Engineer: The target is the anti-sigma factor antagonist from Planosporangium.

Target sequence: MKLAYVVDRSNGETTIVLAGEVDETTNDQLRHVLFDAVSERPKRLTVDLRGLIFLDSGGIGTLVAVRRAAIERRCRFRVTRPQGQVLRVLTVAGVLTALTAADSAREAGGGIGAASGI

Starting binder: NKEEEEKKVEKLFATALSLFQELLSKTSSETITEDAKEAFEEFSKKFLEGDADEAYTEFIEKIQKIQNRQ

Computed backbone of the complex, before any changes:
């Protein structure tokens, strides 16, 4: 089982697009990629799960820990596009809303808040 | 050390989730299922918004009580 990722750094923001599977054999890779990104203190870190087909409890723990670390460093953090099994397990774990929360819900001009952006 | 603390937070959540899922897989009781779901929802909210160690400790205590009813 493999995990692949692409890192895009632009305008002080970082987006990491994941593909494949997060399990016991790939969780360390996920941890290093995400915490390294947080340590760079971008204005915003986005983790796009569009290509992720499997996420286990360890991987969910990593996402939660990364979110907490980002908040401590005043780095905006968001997960986007969980699908299939990944969407279901994040929902069951009670973390979907918190992880997918959009940036400012108070944006003028019809910005989409976290709850409506799911 | 920050790295060790981050790994601890990661493991606490993963362990709680695994225990919750395991309890659900072993029970046929609707009452136990609903109690476990409520306990886990309270855990997740507190873990995300507050003290992770406290949320974990409270969850473990609740799950042990629920398991003892079987």
């Amino acid at each position: 089982m493999k995990l692949a990722y692409v890192v895009d750094r632009s305008n002080g923001e970082t987006t990491i697009v994941l593909a494949g599977e997060v399990d016991e054999t790939t969780n360390d890779q996920l941890r290093h990629v995400l915490f390294d990104a947080v340590s760079e203190r971008p204005k915003r870190l986005t983790v796009d799960l569009r290509g992720l087909i499997f996420l286990d409890s360890g991987g969910i723990g990593t996402l939660v820990a990364v979110r907490r670390a980002a908040i401590e460093r005043r780095c905006r953090f968001r997960v986007t596009r969980p699908q299939g099994q990944v969407l279901r397990v994040l929902t069951v774990a009670g973390v979907l809303t918190a992880l997918t929360a959009a940036d400012s819900a108070r944006e003028a001009g019809g910005g989409i808040g976290a709850a409506s952006g799911i | 050390n920050k790295e060790e603390e981050e790994k601890k937070v990661e493991k606490l959540f993963a362990t709680a989730l695994s225990l919750f899922q395991e309890l659900l897989s072993k029970t046929s009781s609707e009452t136990i299922t609903e109690d476990a779901k409520e306990a886990f929802e309270e855990f997740s909210k507190k873990f995300l918004e507050g003290d992770a160690d406290e949320a974990y400790t409270e969850f473990i205590e609740k799950i042990q009580k629920i398991q003892n009813r079987q």

Analyst: All structures and binding outcomes here are computational estimates, and none has been measured.

Engineer: I'm thinking about F13V/L17P for the binder. Worth it?

Analyst: Probably not; predicted binding falls sharply, with no reliable pose. The binder's F13 rests on target I60, G61, V64 and V95, and its L17 on target S57, I60 and A93. Valine offers less hydrophobic surface, and proline likely disrupts the first helix.

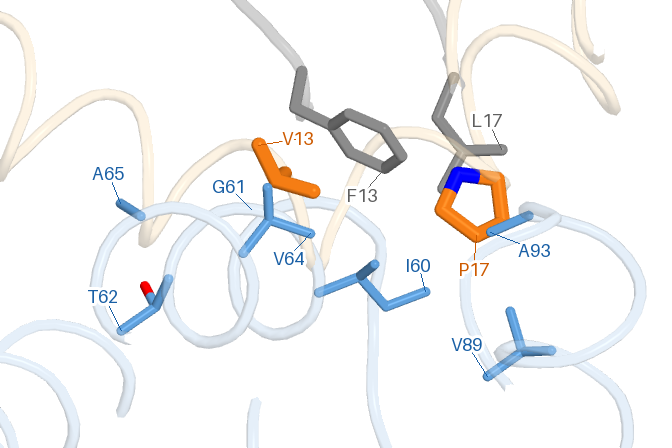
F13V/L17P overlaid on the earlier pose near target I60, V64 and A93, with old side chains gray, new ones orange and target residues blue. Each close-up shows one of several predicted models, with close polar atoms joined by dashes; a bond that most other predictions lack is treated as absent in the text.

Engineer: What is the expected outcome of K7W/F47R?

Analyst: Probably much weaker binding, and no convincing complex forms. Binder K7 lies against target R31, and binder F47 against target V64. Putting a charge beside that valine may be costly, though the tryptophan could also contribute.

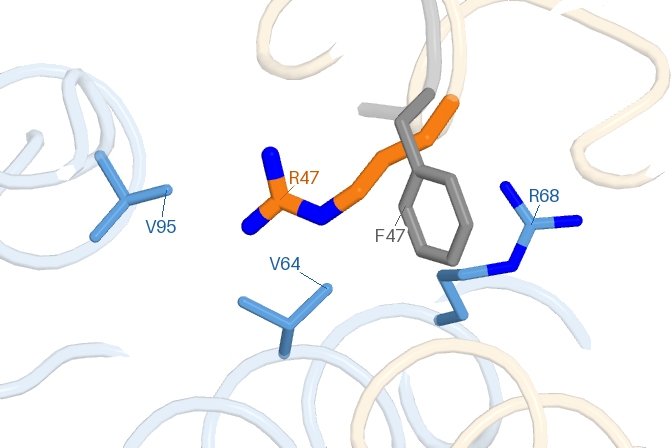
F47R overlaid on the earlier pose near target V64, R68 and V95.

Engineer: Is K2R/E6D/F40Y/E42A an upgrade?

Analyst: More of a predicted sidegrade, so the starting design stays. Binder R2 gains a salt bridge to target E72 but nears the like-charged R73, while the shorter D6 loses its bridge to R73. Binder Y40 adds a hydrogen bond to the target's A93 backbone, and position 42 makes no steady contact. Gains and losses may cancel.

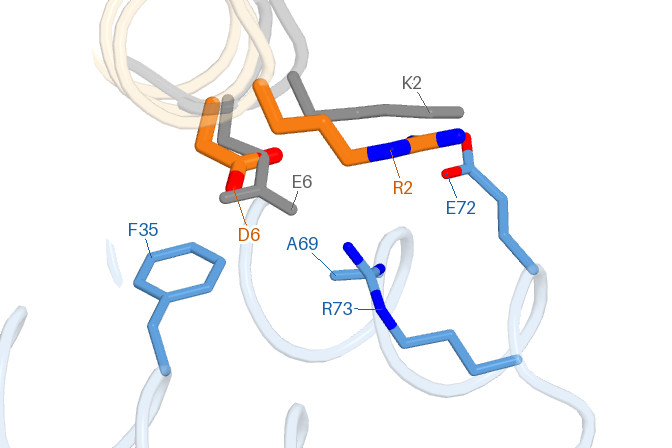
E6D and K2R near target F35, E72 and R73.

Engineer: How does V9P/F20Y/F40N/F47M alter the interaction?

Analyst: It is predicted to weaken. Binder position 9 shifts from target A65 to R68, and proline may strain its helix. Binder N40 hydrogen-bonds to the target's A93 backbone but gives up packing there, and M47 loses target V64. Binder Y20 settles against target V92, apparently without compensating.

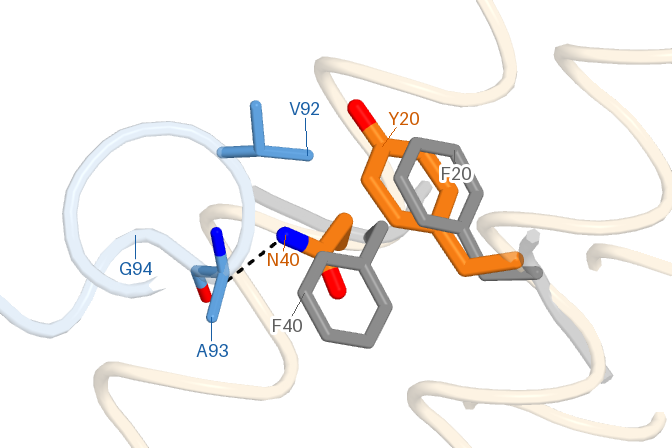
F40N and F20Y near target V92, A93 and G94.

Engineer: Would A14F/S44P be worth it?

Analyst: Probably not; a steep fall is predicted, with no dependable pose. Binder A14 grazes target S57, G58 and G61, where a ring may not fit. Proline removes the binder S44 hydroxyl, a natural partner for the target's A93 backbone, and may kink the second helix.

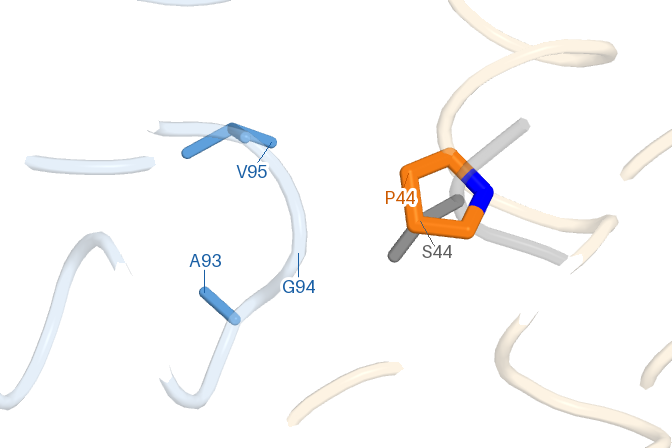
S44P near target A93, G94 and V95.

Engineer: What should I expect from A14V/F40K?

Analyst: Probably much weaker binding. Binder V14 presses on target S57, while K40 keeps the packing on target A93 and hydrogen-bonds to the V92 and A93 backbone. These added contacts don't explain the drop, though crowding at 14 is possible.

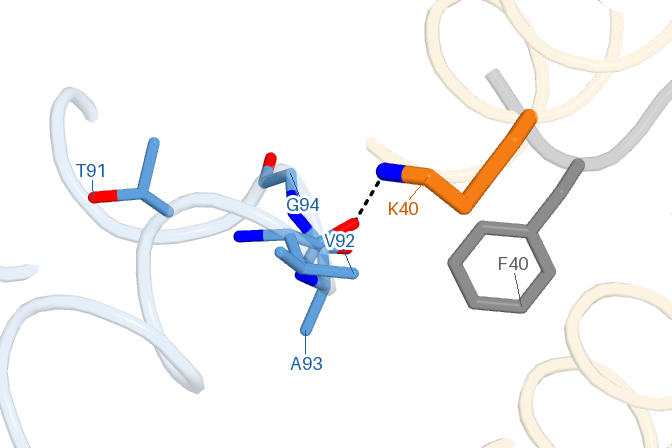
F40K near target V92, A93 and G94.

Engineer: Is E6N/E10A an upgrade?

Analyst: Yes, a predicted upgrade, and it becomes the best design so far. Binder N6 stays on target F35 but loses the salt bridge to R73. Binder A10 stays on target G61, giving up a bridge to R31 and a hydrogen bond to T62. Perhaps burying glutamate costs more than those bonds repay, but neither edit is isolated.

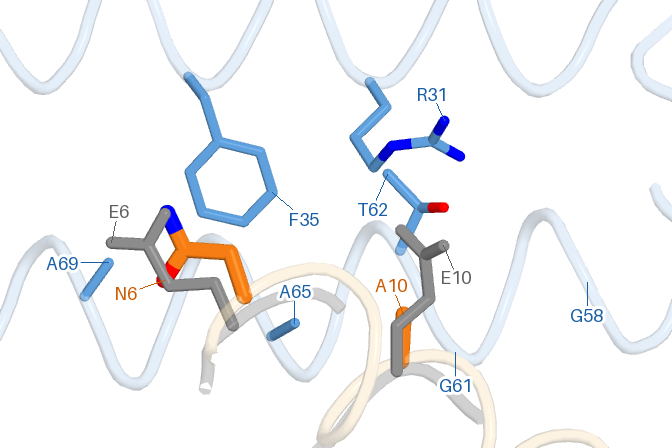
E10A and E6N near target R31, F35, G61 and T62.

Engineer: What does N1S/V9I/A14G/F40H do to the interaction?

Analyst: It is predicted to strengthen, so all four edits carry forward. Binder I9 keeps target A65 with a larger hydrophobic group, and G14 eases off target S57, possibly letting the helices sit closer. Binder H40 retains ring packing on target A93 and adds a hydrogen bond to its backbone. Position 1 has no steady contact.

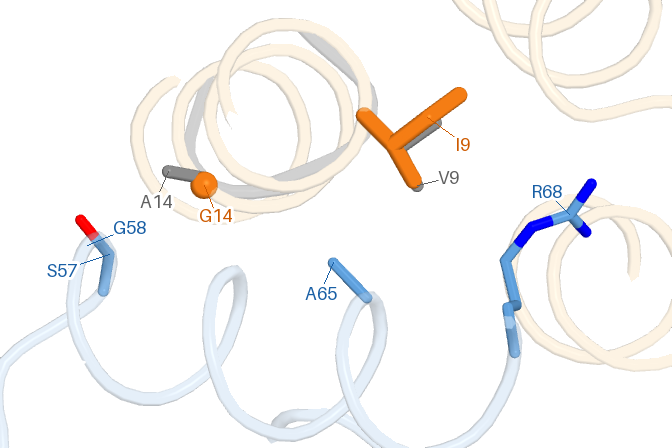
A14G and V9I near target S57, G58 and A65.

Engineer: I'm considering A10L/H40I. Worth it?

Analyst: Probably not; predicted binding drops steeply and the pose becomes uncertain. Binder A10 skims target G61, T62 and A65, where branched leucine may fit poorly. Isoleucine at 40 also cannot replace histidine's side-chain hydrogen bond to target A93.

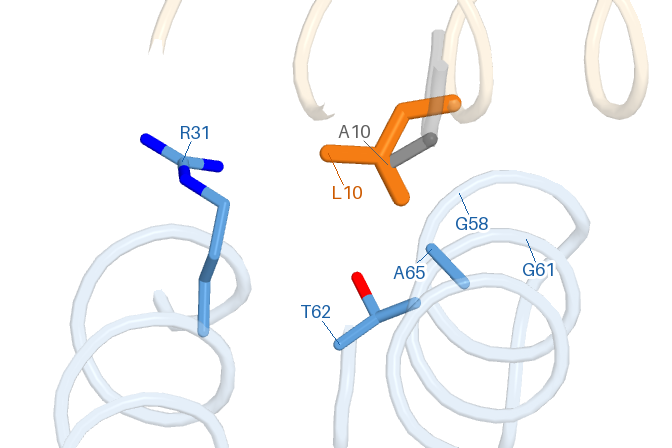
A10L near target G61, T62 and A65.

Engineer: What is the expected outcome of G14A/L48F?

Analyst: Probably greatly diminished binding. The restored methyl at binder 14 meets target S57 again, and binder F48 spreads from target A98 onto V64, R67 and V95. Either added bulk might hold the surfaces apart, but the contacts alone don't account for the loss.

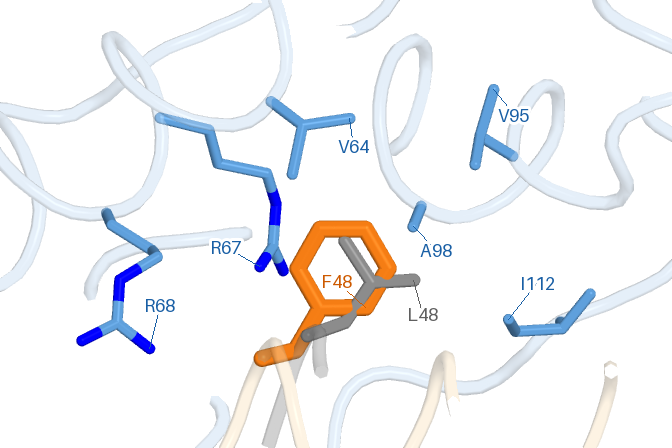
L48F near target V64, R67, V95 and A98.

Engineer: Is I9T/A10H/G14H/F47W an upgrade?

Analyst: No, a large predicted downgrade, without a credible pose. Two histidines replace small binder residues facing the target's G61 region, a plausible clash. Threonine is also more polar against target A65, and tryptophan bulkier against target V64 and R68.

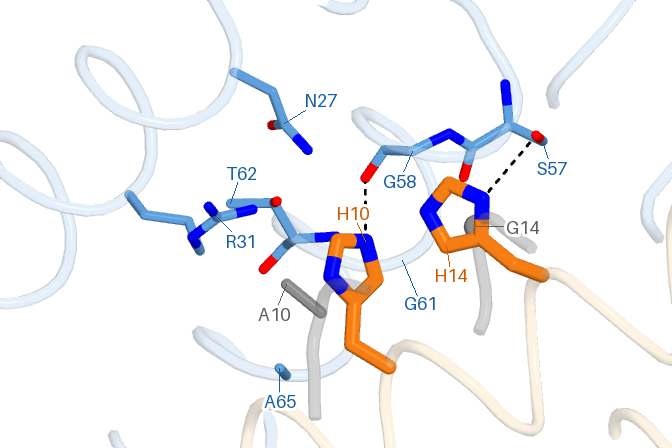
A10H and G14H near target S57, G61 and T62.

Engineer: How does N6M/I9Q/A10L/F47W change the interaction?

Analyst: It is predicted to weaken greatly, with no trustworthy placement. The binder's contacts with target F35, A65, G61 and V64 all receive new side chains. A10L and F47W each recur in a poor variant, which casts suspicion without separating their effects.

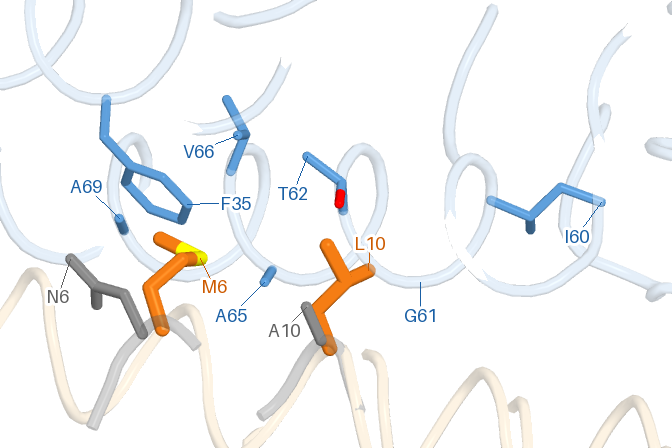
A10L and N6M overlaid on the earlier pose near target F35, G61 and T62.

Engineer: Is K2E/A10K worth trying?

Analyst: Probably not; a large loss is predicted, and no clear pose emerges. Binder K2 only brushes target E72 and R73, so position 10 is the likelier cause. Lysine there could be partly buried near target G61 and repelled by R31, which paired with the original glutamate.

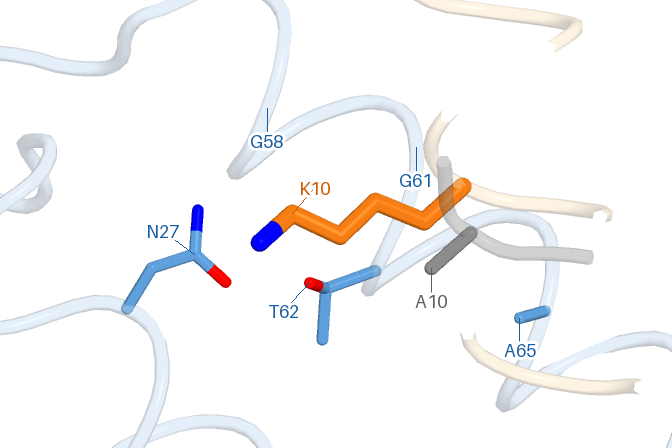
A10K near target G61, T62 and A65.

Engineer: What outcome is expected for N6Q/I9S/F20Y/A52V?

Analyst: Probably far weaker binding. Binder Q6 keeps target F35, Y20 still only grazes target V92, and V52 gains contact with target R68. Binder S9 loses isoleucine's packing on target A65, the most visible cost, though it isn't isolated.

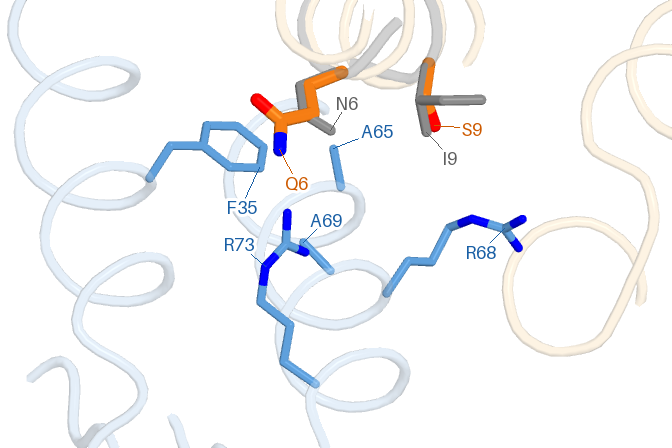
N6Q and I9S near target F35, A65 and R68.

Engineer: Is K7D/Q21Y an upgrade?

Analyst: No, a predicted downgrade. Binder D7 trades packing and like-charge proximity with target R31 for a salt bridge, while binder Y21 makes only glancing contact with target S57, I60, V89 and V92. The contacts don't explain the decline.

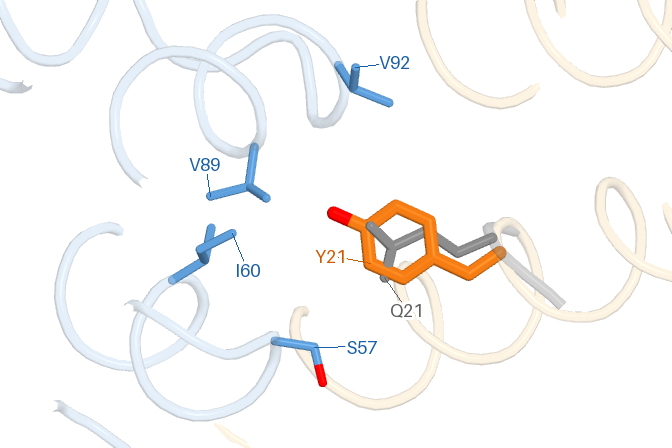
Q21Y near target S57, I60, V89 and V92.

Engineer: How does A52H/I60M alter the interaction?

Analyst: It is predicted to strengthen, and both edits are kept. In the binder's third helix, H52 lies against target R68, which alanine only skimmed, and such a ring can stack with arginine. Binder F47 and G50 lose backbone hydrogen bonds to that arginine, and binder E5 nears the like-charged target E72. Binder position 60 has no steady target contact before or after, so histidine is the likelier contributor, though methionine could act through the fold.

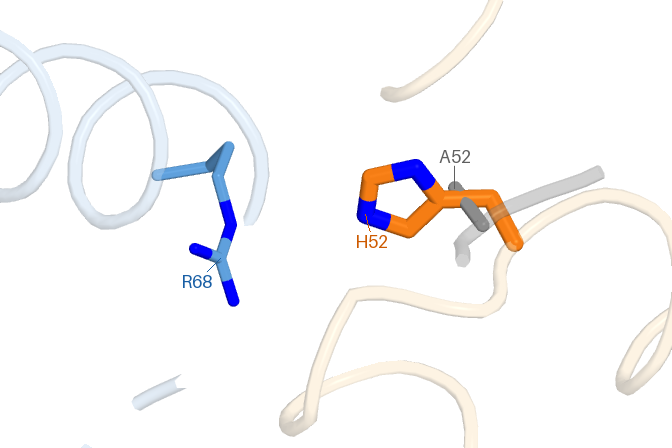
A52H beside target R68.

Engineer: Which design is best overall?

Analyst: That one, carrying N1S/E6N/V9I/E10A/A14G/F40H/A52H/I60M. It is predicted to bind far better than the start, with a confidently modelled interface.

Final binder: SKEEENKKIAKLFGTALSLFQELLSKTSSETITEDAKEAHEEFSKKFLEGDHDEAYTEFMEKIQKIQNRQ

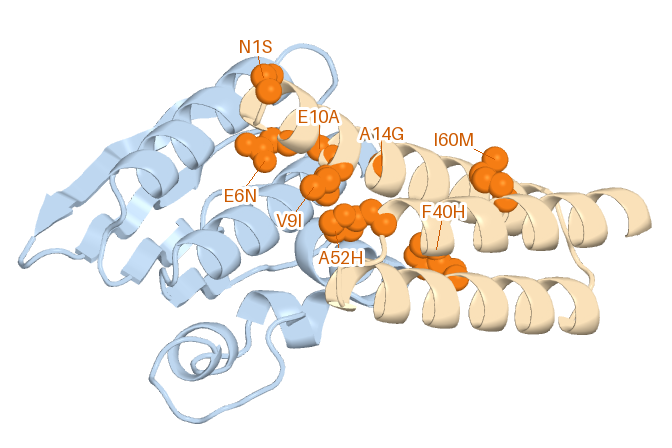
The final complex, with the target pale blue, the binder pale orange and side chains that differ from the start as orange spheres.

Engineer: What does this target want from a binder?

Analyst: The predictions favor a hydrophobic core of binder F13, L17, F47 and L48 over target I60, V64, A93, V95 and A98, with I9 on target A65. They favor alanine at binder 10 and glycine at 14, facing target G61 and S57. Around the edge, they favor binder H40 and S44 hydrogen-bonding to the target's A93 backbone, N6 on target F35, and H52 against target R68.

They disfavor helix prolines, larger residues at binder 14, leucine, histidine or lysine at 10, polar residues at 9, and replacing F47. Extra salt bridges or hydrogen bonds don't reliably improve predicted binding. Since every variant combines edits, these preferences for single positions remain inferences.